# Nanobody design review: ChrR-like cupin domain-containing protein

Target, a ChrR-like cupin domain-containing protein from Verrucomicrobiota: MFPYVALSKDKKWMPGPYSGVELMVLHKNEQTGGVTVLRKFAAGTTVPAHVHPQANETAFILSGEWEESGVVYSQGTCFFAPKGEQHGPHIALTEVISLTAFDGPLTVV

Starting nanobody, numbered sequentially: QLQLVESGGGLVQAGGSMRLSCAASRNIKYYGMGWHRQAPGKQRELVAKIIDVIEIYKDSVKGRFTISRDNTKNTVYLQMNSLKVEDTAVYYCAAEESGKKGDYWGQGTQVTVSS

A model of the two together, with the target as the first chain:
Amino acid sequence: MFPYVALSKDKKWMPGPYSGVELMVLHKNEQTGGVTVLRKFAAGTTVPAHVHPQANETAFILSGEWEESGVVYSQGTCFFAPKGEQHGPHIALTEVISLTAFDGPLTVV
Amino acid sequence: QLQLVESGGGLVQAGGSMRLSCAASRNIKYYGMGWHRQAPGKQRELVAKIIDVIEIYKDSVKGRFTISRDNTKNTVYLQMNSLKVEDTAVYYCAAEESGKKGDYWGQGTQVTVSS
């Protein structure tokens, strides 16, 4: 038996830290402060270049088209952003849904 | 219309503690809730935000301030410890709702930290 099960259908989208981004928290690791979230990006949303100094980020595109450095990525793409390394800007060309895991706490930028 | 009312501000000595409360006029379970502050002559800045179970803090208050909420009481709290003169400001409660433009704001509560 899995010790924790979350059904996204039982949760609601909440406002995220950036304009055009919404979050749905699936799990928080209380020992590390890390979180696993669904993120929804409205079409046309630009995420500025940024750094996560306390967390590595693993993101997986579930739907939509995501542009990074002039290259368009879609469903099935996995990104890894090491802590302390700048990444972005990113552009959601359509509505984008991603699954993202942070292995440490988030800091307001 | 969601209404937010702050309370708990006042005068406190440096090194002291204070707890701010923000009472909401309706259920806040699905809102992103936050505290902002504005010192004289400065722009309003985010202090802390709580989104579901995610707590986000401005670096200068991390470890000293704690945001929390009680959804059964429609209330958000800011526990402020180890207060510094630089924390002197009007503190505002804010709420964000998905799919809606603009935030909801309270009228503010003054916090004054004396040396």

All structures and binding effects described here were computed, and none was measured.

## 1. Ile54 to Trp

With the starting design as the baseline, swapping Ile54 to Trp in the binder's CDR2 lowered predicted affinity. Ile54 had rested against Val25 and Val35, two hydrophobic strand residues of the target. With Trp, the binder could not be placed reliably, perhaps because the indole was too bulky for that patch.

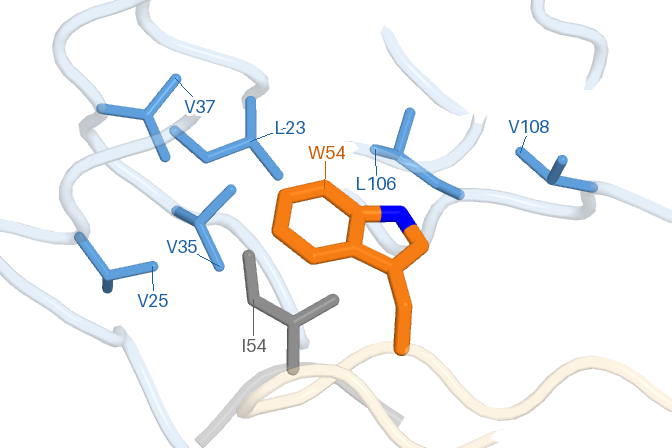
Ile54 to Trp, with the old side chain gray, the new one orange, and target residues including Val25 and Val35 blue. Only one of the repeated predictions is pictured each time, with dashes for its possible hydrogen bonds; the text counts only contacts that most of the models share.

## 2. Asp52 to Asn

Versus the starting design, the candidate with Asp52 to Asn in CDR2 was predicted to be the weaker binder. Asp52 had lain against target Met14 and Val25, while Asn gave no dependable binding geometry. The swap kept size and removed charge, but those nonpolar contacts did not explain why charge would matter.

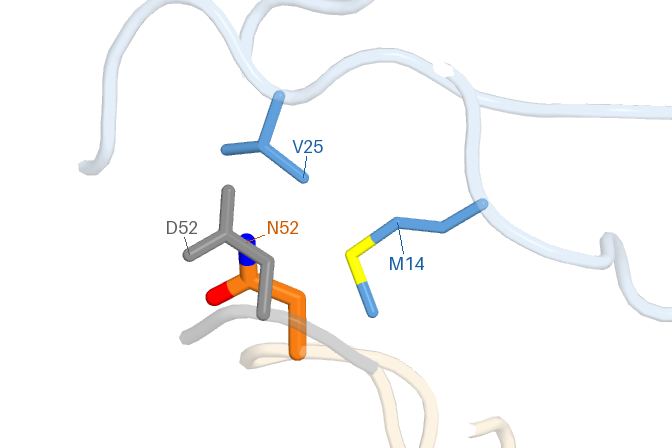
Asp52 to Asn, beside target Met14 and Val25.

## 3. Ile54 to Tyr

After the swap of Ile54 to Tyr, computed affinity was lower than in the starting design. No convincing complex emerged. As with Trp, this suggested that target Val25 and Val35 suited a compact aliphatic side chain better than an aromatic ring.

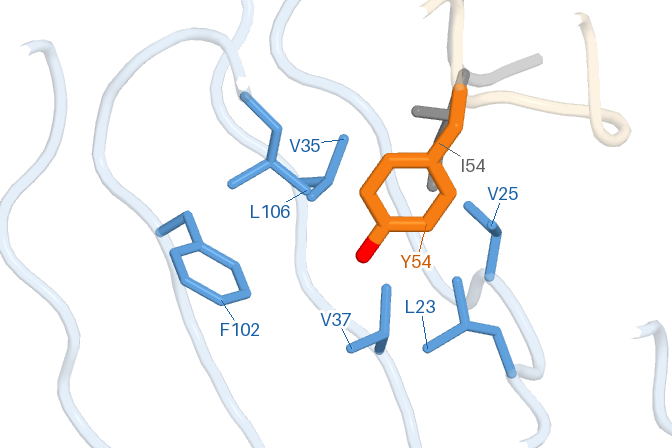
Ile54 to Tyr, overlaid on the earlier design's pose, near target Val25, Val35 and Phe102.

## 4. Tyr30 to Trp and Ser98 to Phe

The candidate combining Tyr30 to Trp in CDR1 with Ser98 to Phe in CDR3 was expected to bind less tightly than the starting design. Tyr30 had touched target Lys12, while Ser98 had met target Met14 and hydrogen-bonded to Glu22. With both enlarged, the binder's placement became uncertain, and neither swap could be blamed alone.

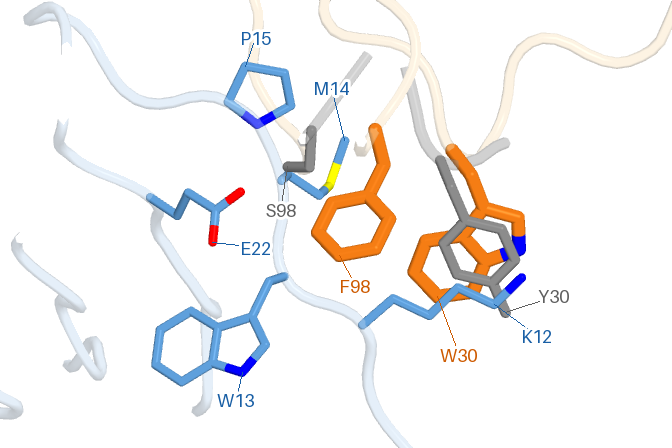
Tyr30 to Trp and Ser98 to Phe, with target Lys12, Met14 and Glu22.

## 5. Glu96 to Phe

The modelled interaction was essentially undisturbed by Glu96 to Phe in CDR3. Both side chains leaned on Pro15 in a target loop. Aromatic rings often stack well on proline, but this one brought no clear advantage, and the starting design remained the best design so far.

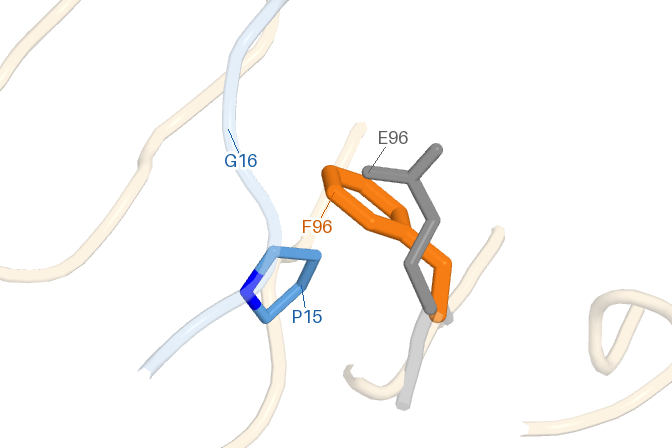
Glu96 to Phe, next to target Pro15 and Gly16.

## 6. Asp52 to Phe

The model suggested that Asp52 to Phe left affinity lower than before. A hydrophobic ring might seem a natural partner for target Met14 and Val25, yet the candidate had no well-defined pose. The position may have needed the small size of Asp, its charge, or both.

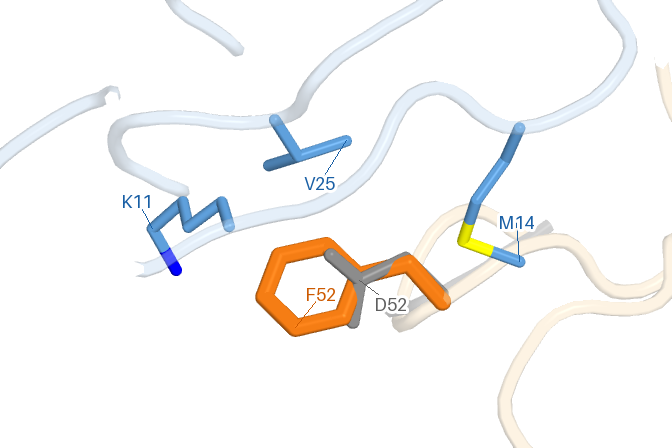
Asp52 to Phe, superposed on the earlier design's pose, with target Lys11, Met14 and Val25.

## 7. Ser98 to Ala

Compared with the starting design, Ser98 to Ala kept predicted affinity near baseline. Ala gave up the hydroxyl's hydrogen bond to target Glu22 but nestled against Trp13, Met14 and Glu22, while the backbone of binder Gly99 gained a hydrogen bond to Glu22. These changes may have balanced out, and the swap was not kept.

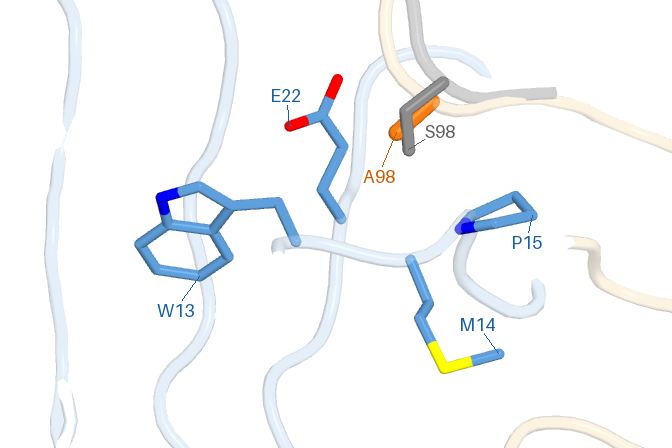
Ser98 to Ala, among target Trp13, Met14, Pro15 and Glu22.

## 8. Tyr30 to Gln

Versus the starting design, the Tyr30 to Gln candidate was predicted to be about as good a binder. The ring had rested on target Lys12, whereas Gln only grazed Lys12 and Met14. That aromatic contact therefore seemed to contribute little, though Tyr30 stayed.

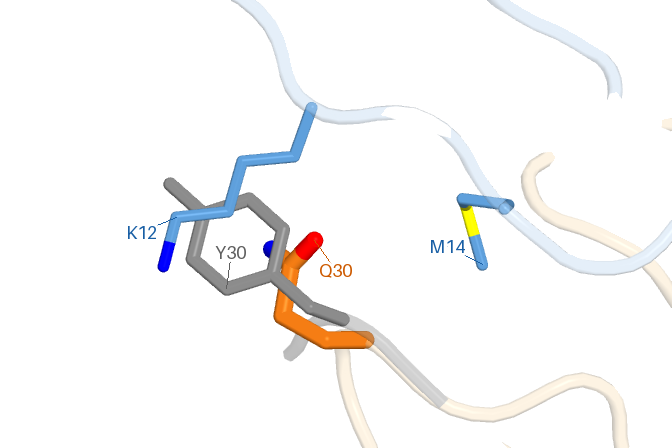
Tyr30 to Gln, near target Lys12 and Met14.

## 9. Ser98 to Glu

After Ser98 to Glu, expected affinity was lower. Ser had hydrogen-bonded to target Glu22, so the swap would have brought two carboxylates close together. Repulsion was a plausible cause, although there was no trustworthy structure in which to check it.

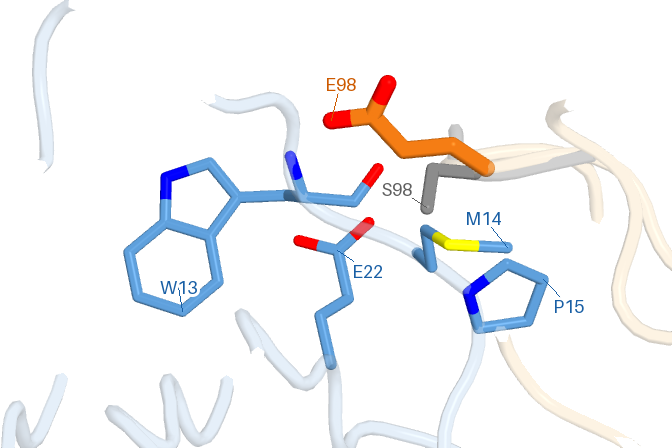
Ser98 to Glu, with target Trp13, Met14, Pro15 and Glu22.

## 10. Gly32 to Asn

The candidate with Gly32 to Asn in CDR1 was expected to bind far less tightly than the starting design. Gly32 had only brushed target Met14 and Pro15, and with Asn the binder found no convincing position. There may have been no room for a side chain, or the binder's loop may have relied on glycine's backbone freedom.

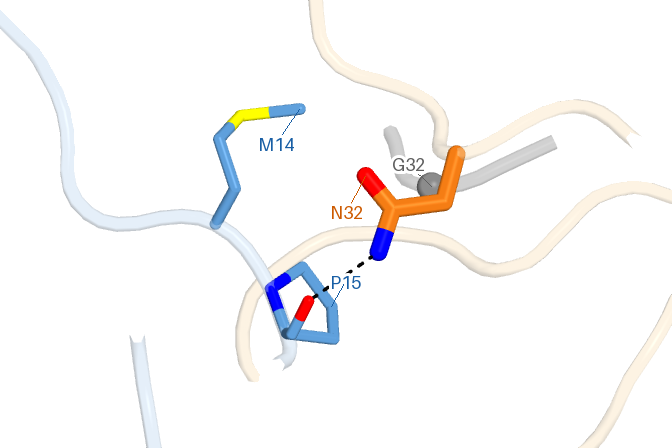
Gly32 to Asn, beside target Met14 and Pro15.

## 11. Glu96 to Trp

Due to Glu96 to Trp, the modelled interaction was reinforced. Trp kept the contact with target Pro15 and added a hydrogen bond to the backbone of Gly16. Its indole NH, a donor lacking in Glu and Phe, probably made the difference.

Elsewhere, binder Lys49 gained a hydrogen bond to the backbone of target Pro17. Binder Tyr30 and Val53 reached target Met14 and Val25, respectively, while binder Ile51 lost touch with Met14. This candidate became the best design so far.

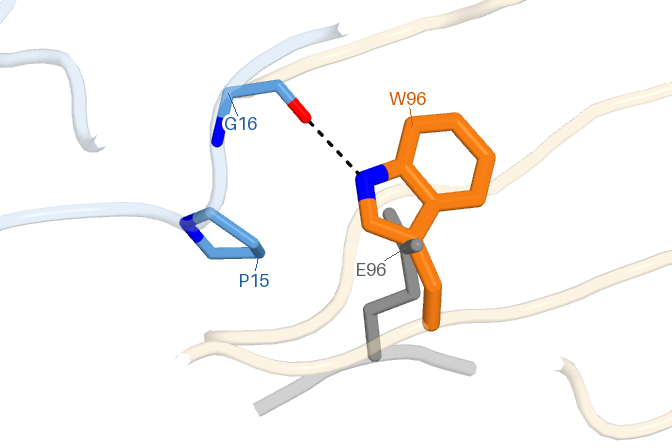
Glu96 to Trp, with target Pro15 and Gly16.

## 12. Ser98 to Pro

The model suggested that Ser98 to Pro left affinity lower than in the Trp96 design. Pro lay against target Met14 and Pro15 but gave up both the packing and the hydrogen bond with Glu22. Since Ala had been tolerated, the cost more likely came from leaving Glu22 altogether, or from constraining CDR3, than from losing the hydroxyl.

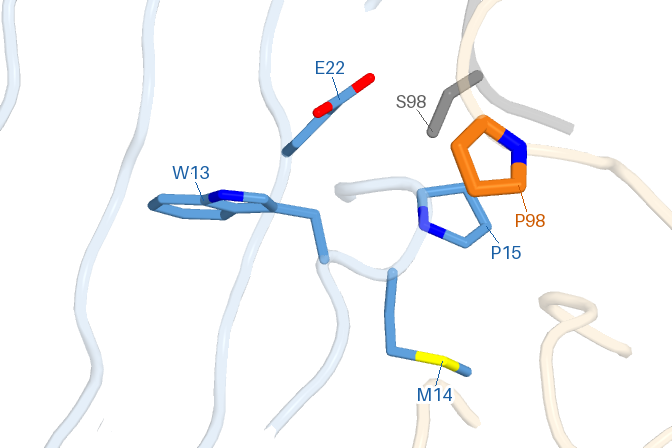
Ser98 to Pro, near target Trp13, Met14, Pro15 and Glu22.

## 13. Asp52 to Val

With the best design so far as the baseline, Asp52 to Val sharply lowered predicted affinity. Asp had still touched target Met14 and Val25, whereas Val yielded no reliable complex. Asn, Phe and Val all removed the carboxylate, which pointed to a role for it that the contacts did not reveal.

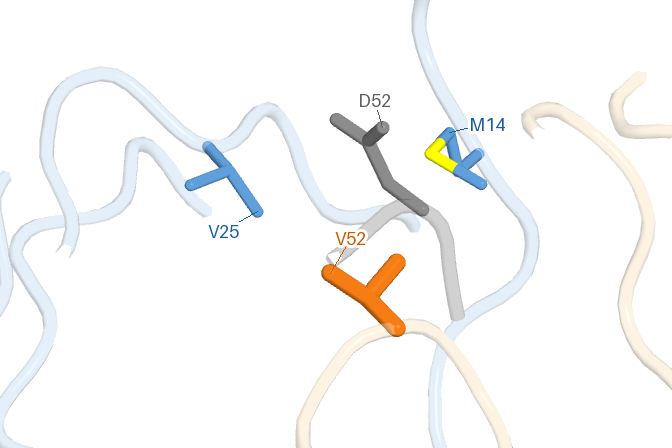
Asp52 to Val, next to target Met14 and Val25.

## 14. Ile56 to Phe and Ser98 to Tyr

Versus the best design so far, the candidate with Ile56 to Phe in CDR2 and Ser98 to Tyr was predicted to be a much weaker binder. Ile56 had sat against target Leu106 and Thr107, and Ser98 against target Glu22. The new binding geometry was unresolved. Either ring could have crowded the interface, but their effects could not be separated.

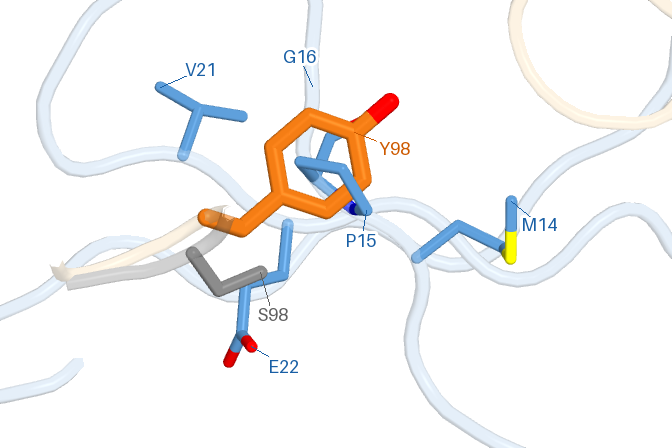
Ser98 to Tyr, overlaid on the earlier design's pose, with target Met14, Pro15 and Glu22.

## 15. Tyr30 to Val

After Tyr30 to Val, computed affinity was about the same. Tyr had contacted target Lys12 and Met14, while Val merely skimmed Met14 and Pro15. Binder Asp52 lost its contact with Met14, and framework Asp59 gained packing and a hydrogen bond with target Thr107. Position 30 again appeared permissive, and the swap was not carried forward.

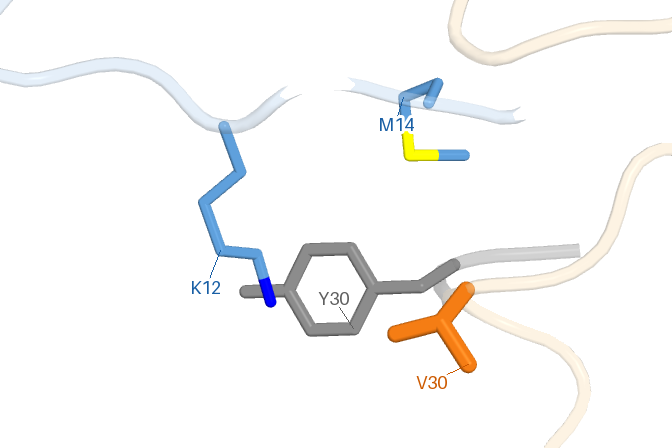
Tyr30 to Val, beside target Lys12 and Met14.

## 16. Glu55 to Arg and Trp96 to His

The candidate pairing Glu55 to Arg in CDR2 with Trp96 to His was expected to bind less tightly than the best design so far. Arg replaced a salt bridge to target Lys28 with two neighbouring positive charges. His still met target Pro15 but lacked the hydrogen bond to Gly16. Either change could have accounted for the decline.

Binder Lys49 also lost its bond to target Pro17, binder Asp59 shifted its packing from target Val109 to Thr107, and binder Lys62 lost contact with Thr107.

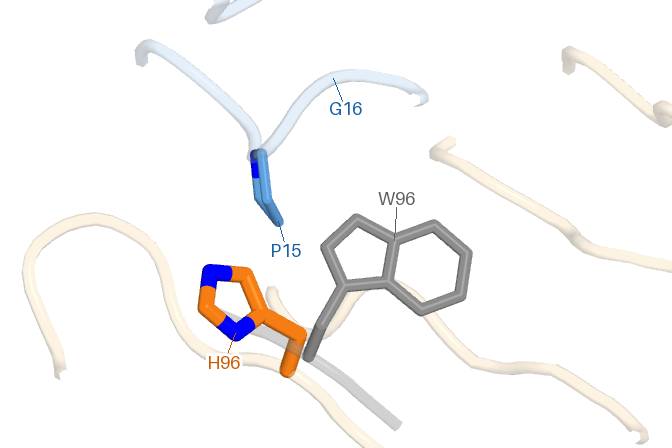
Trp96 to His, near target Pro15 and Gly16.

## 17. Ser98 to Ile

Swapping Ser98 to Ile reinforced the predicted interaction. Ile traded the hydrogen bond to target Glu22 for packing across Trp13, Met14, Pro15 and Glu22, and binder Asp59 gained a hydrogen bond to target Thr107. The branched side chain probably covered this largely nonpolar patch more fully than Ala, without the charge of Glu or the rigidity of Pro. Ile98 joined Trp96 in the best design so far.

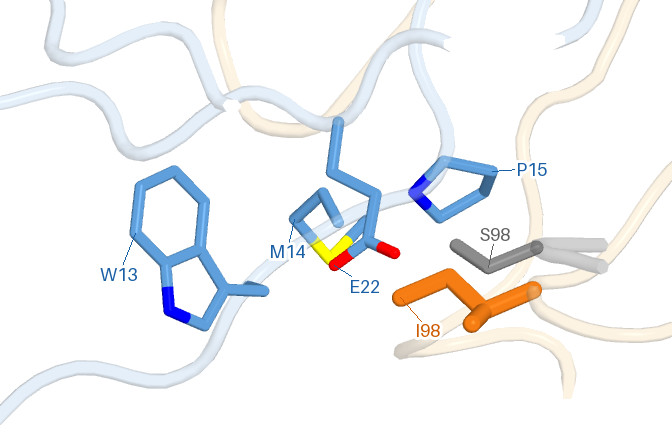
Ser98 to Ile, among target Trp13, Met14, Pro15 and Glu22.

## 18. Val53 to Thr

The model suggested that Val53 to Thr in CDR2 left affinity roughly where it was. The more polar Thr lost the packing against target Val25 and Lys28 but preserved the backbone hydrogen bond to Lys28. The main chain may thus have mattered more than the side chain here. Val53 was retained.

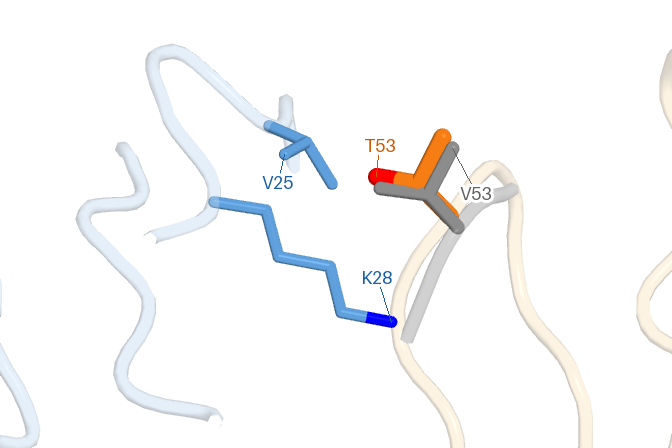
Val53 to Thr, with target Val25 and Lys28.

## 19. Tyr31 to Met and Lys49 to Leu

Relative to the best design so far, Tyr31 to Met in CDR1 together with Lys49 to Leu in CDR2 raised predicted affinity. Met, like Tyr, made only glancing contact with target Met14 and Pro15. Leu exchanged the hydrogen bond to the backbone of target Pro17 for packing against that residue, a good match for a nonpolar side chain. Neither swap was tested alone, so the gain belonged to the pair, and both were kept.

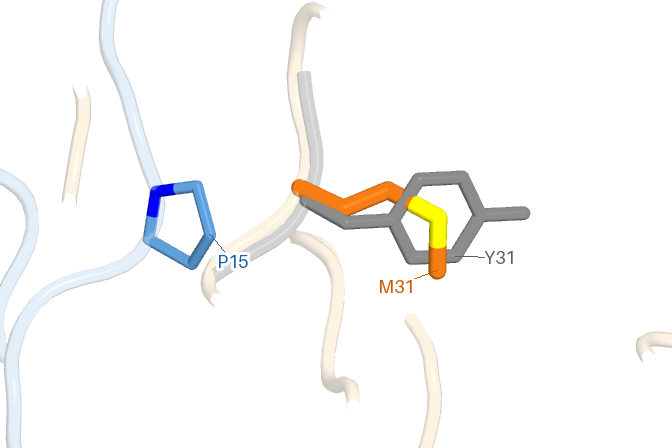
Tyr31 to Met, beside target Pro15.

## What the predictions favored

The best design overall carried Tyr31 to Met, Lys49 to Leu, Glu96 to Trp and Ser98 to Ile: QLQLVESGGGLVQAGGSMRLSCAASRNIKYMGMGWHRQAPGKQRELVALIIDVIEIYKDSVKGRFTISRDNTKNTVYLQMNSLKVEDTAVYYCAAWEIGKKGDYWGQGTQVTVSS

It was predicted to bind far better than the starting design, with moderate confidence in its modelled interface.

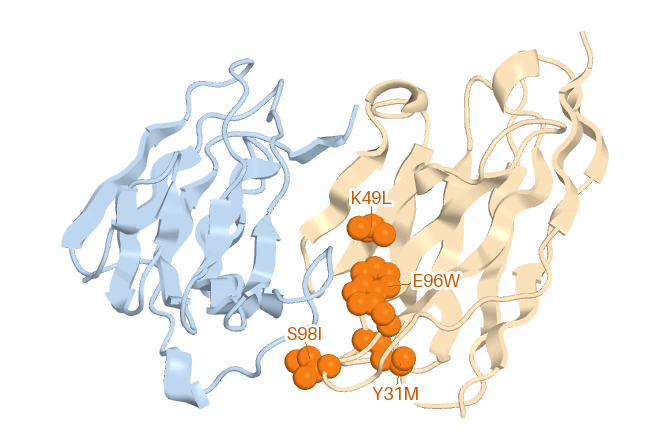
The final complex, with the target pale blue, the binder pale orange, and side chains that differ from the start as orange spheres.

CDR2 carried much of the interface, with binder Ile51, Val53, Ile54 and Ile56 lying along the target's strands and Glu55 pairing with target Lys28. Binder Tyr57 and Asp59 made main-chain hydrogen bonds with target Val108, though neither was varied.

Around the target loop from Trp13 to Pro17, the predictions favored a large ring with a hydrogen-bond donor at binder position 96, a branched aliphatic side chain at 98, and Leu49 together with Met31. They also favored keeping Gly32, Asp52 and a compact hydrophobic Ile54, while positions 30 and 53 tolerated the swaps tried singly.

They argued against aromatic rings at 54, removing the carboxylate at 52, Asn at 32, and Glu or Pro at 98. On the weaker evidence of paired swaps, they also discouraged a positive charge at 55 and aromatic rings at 56 or 98.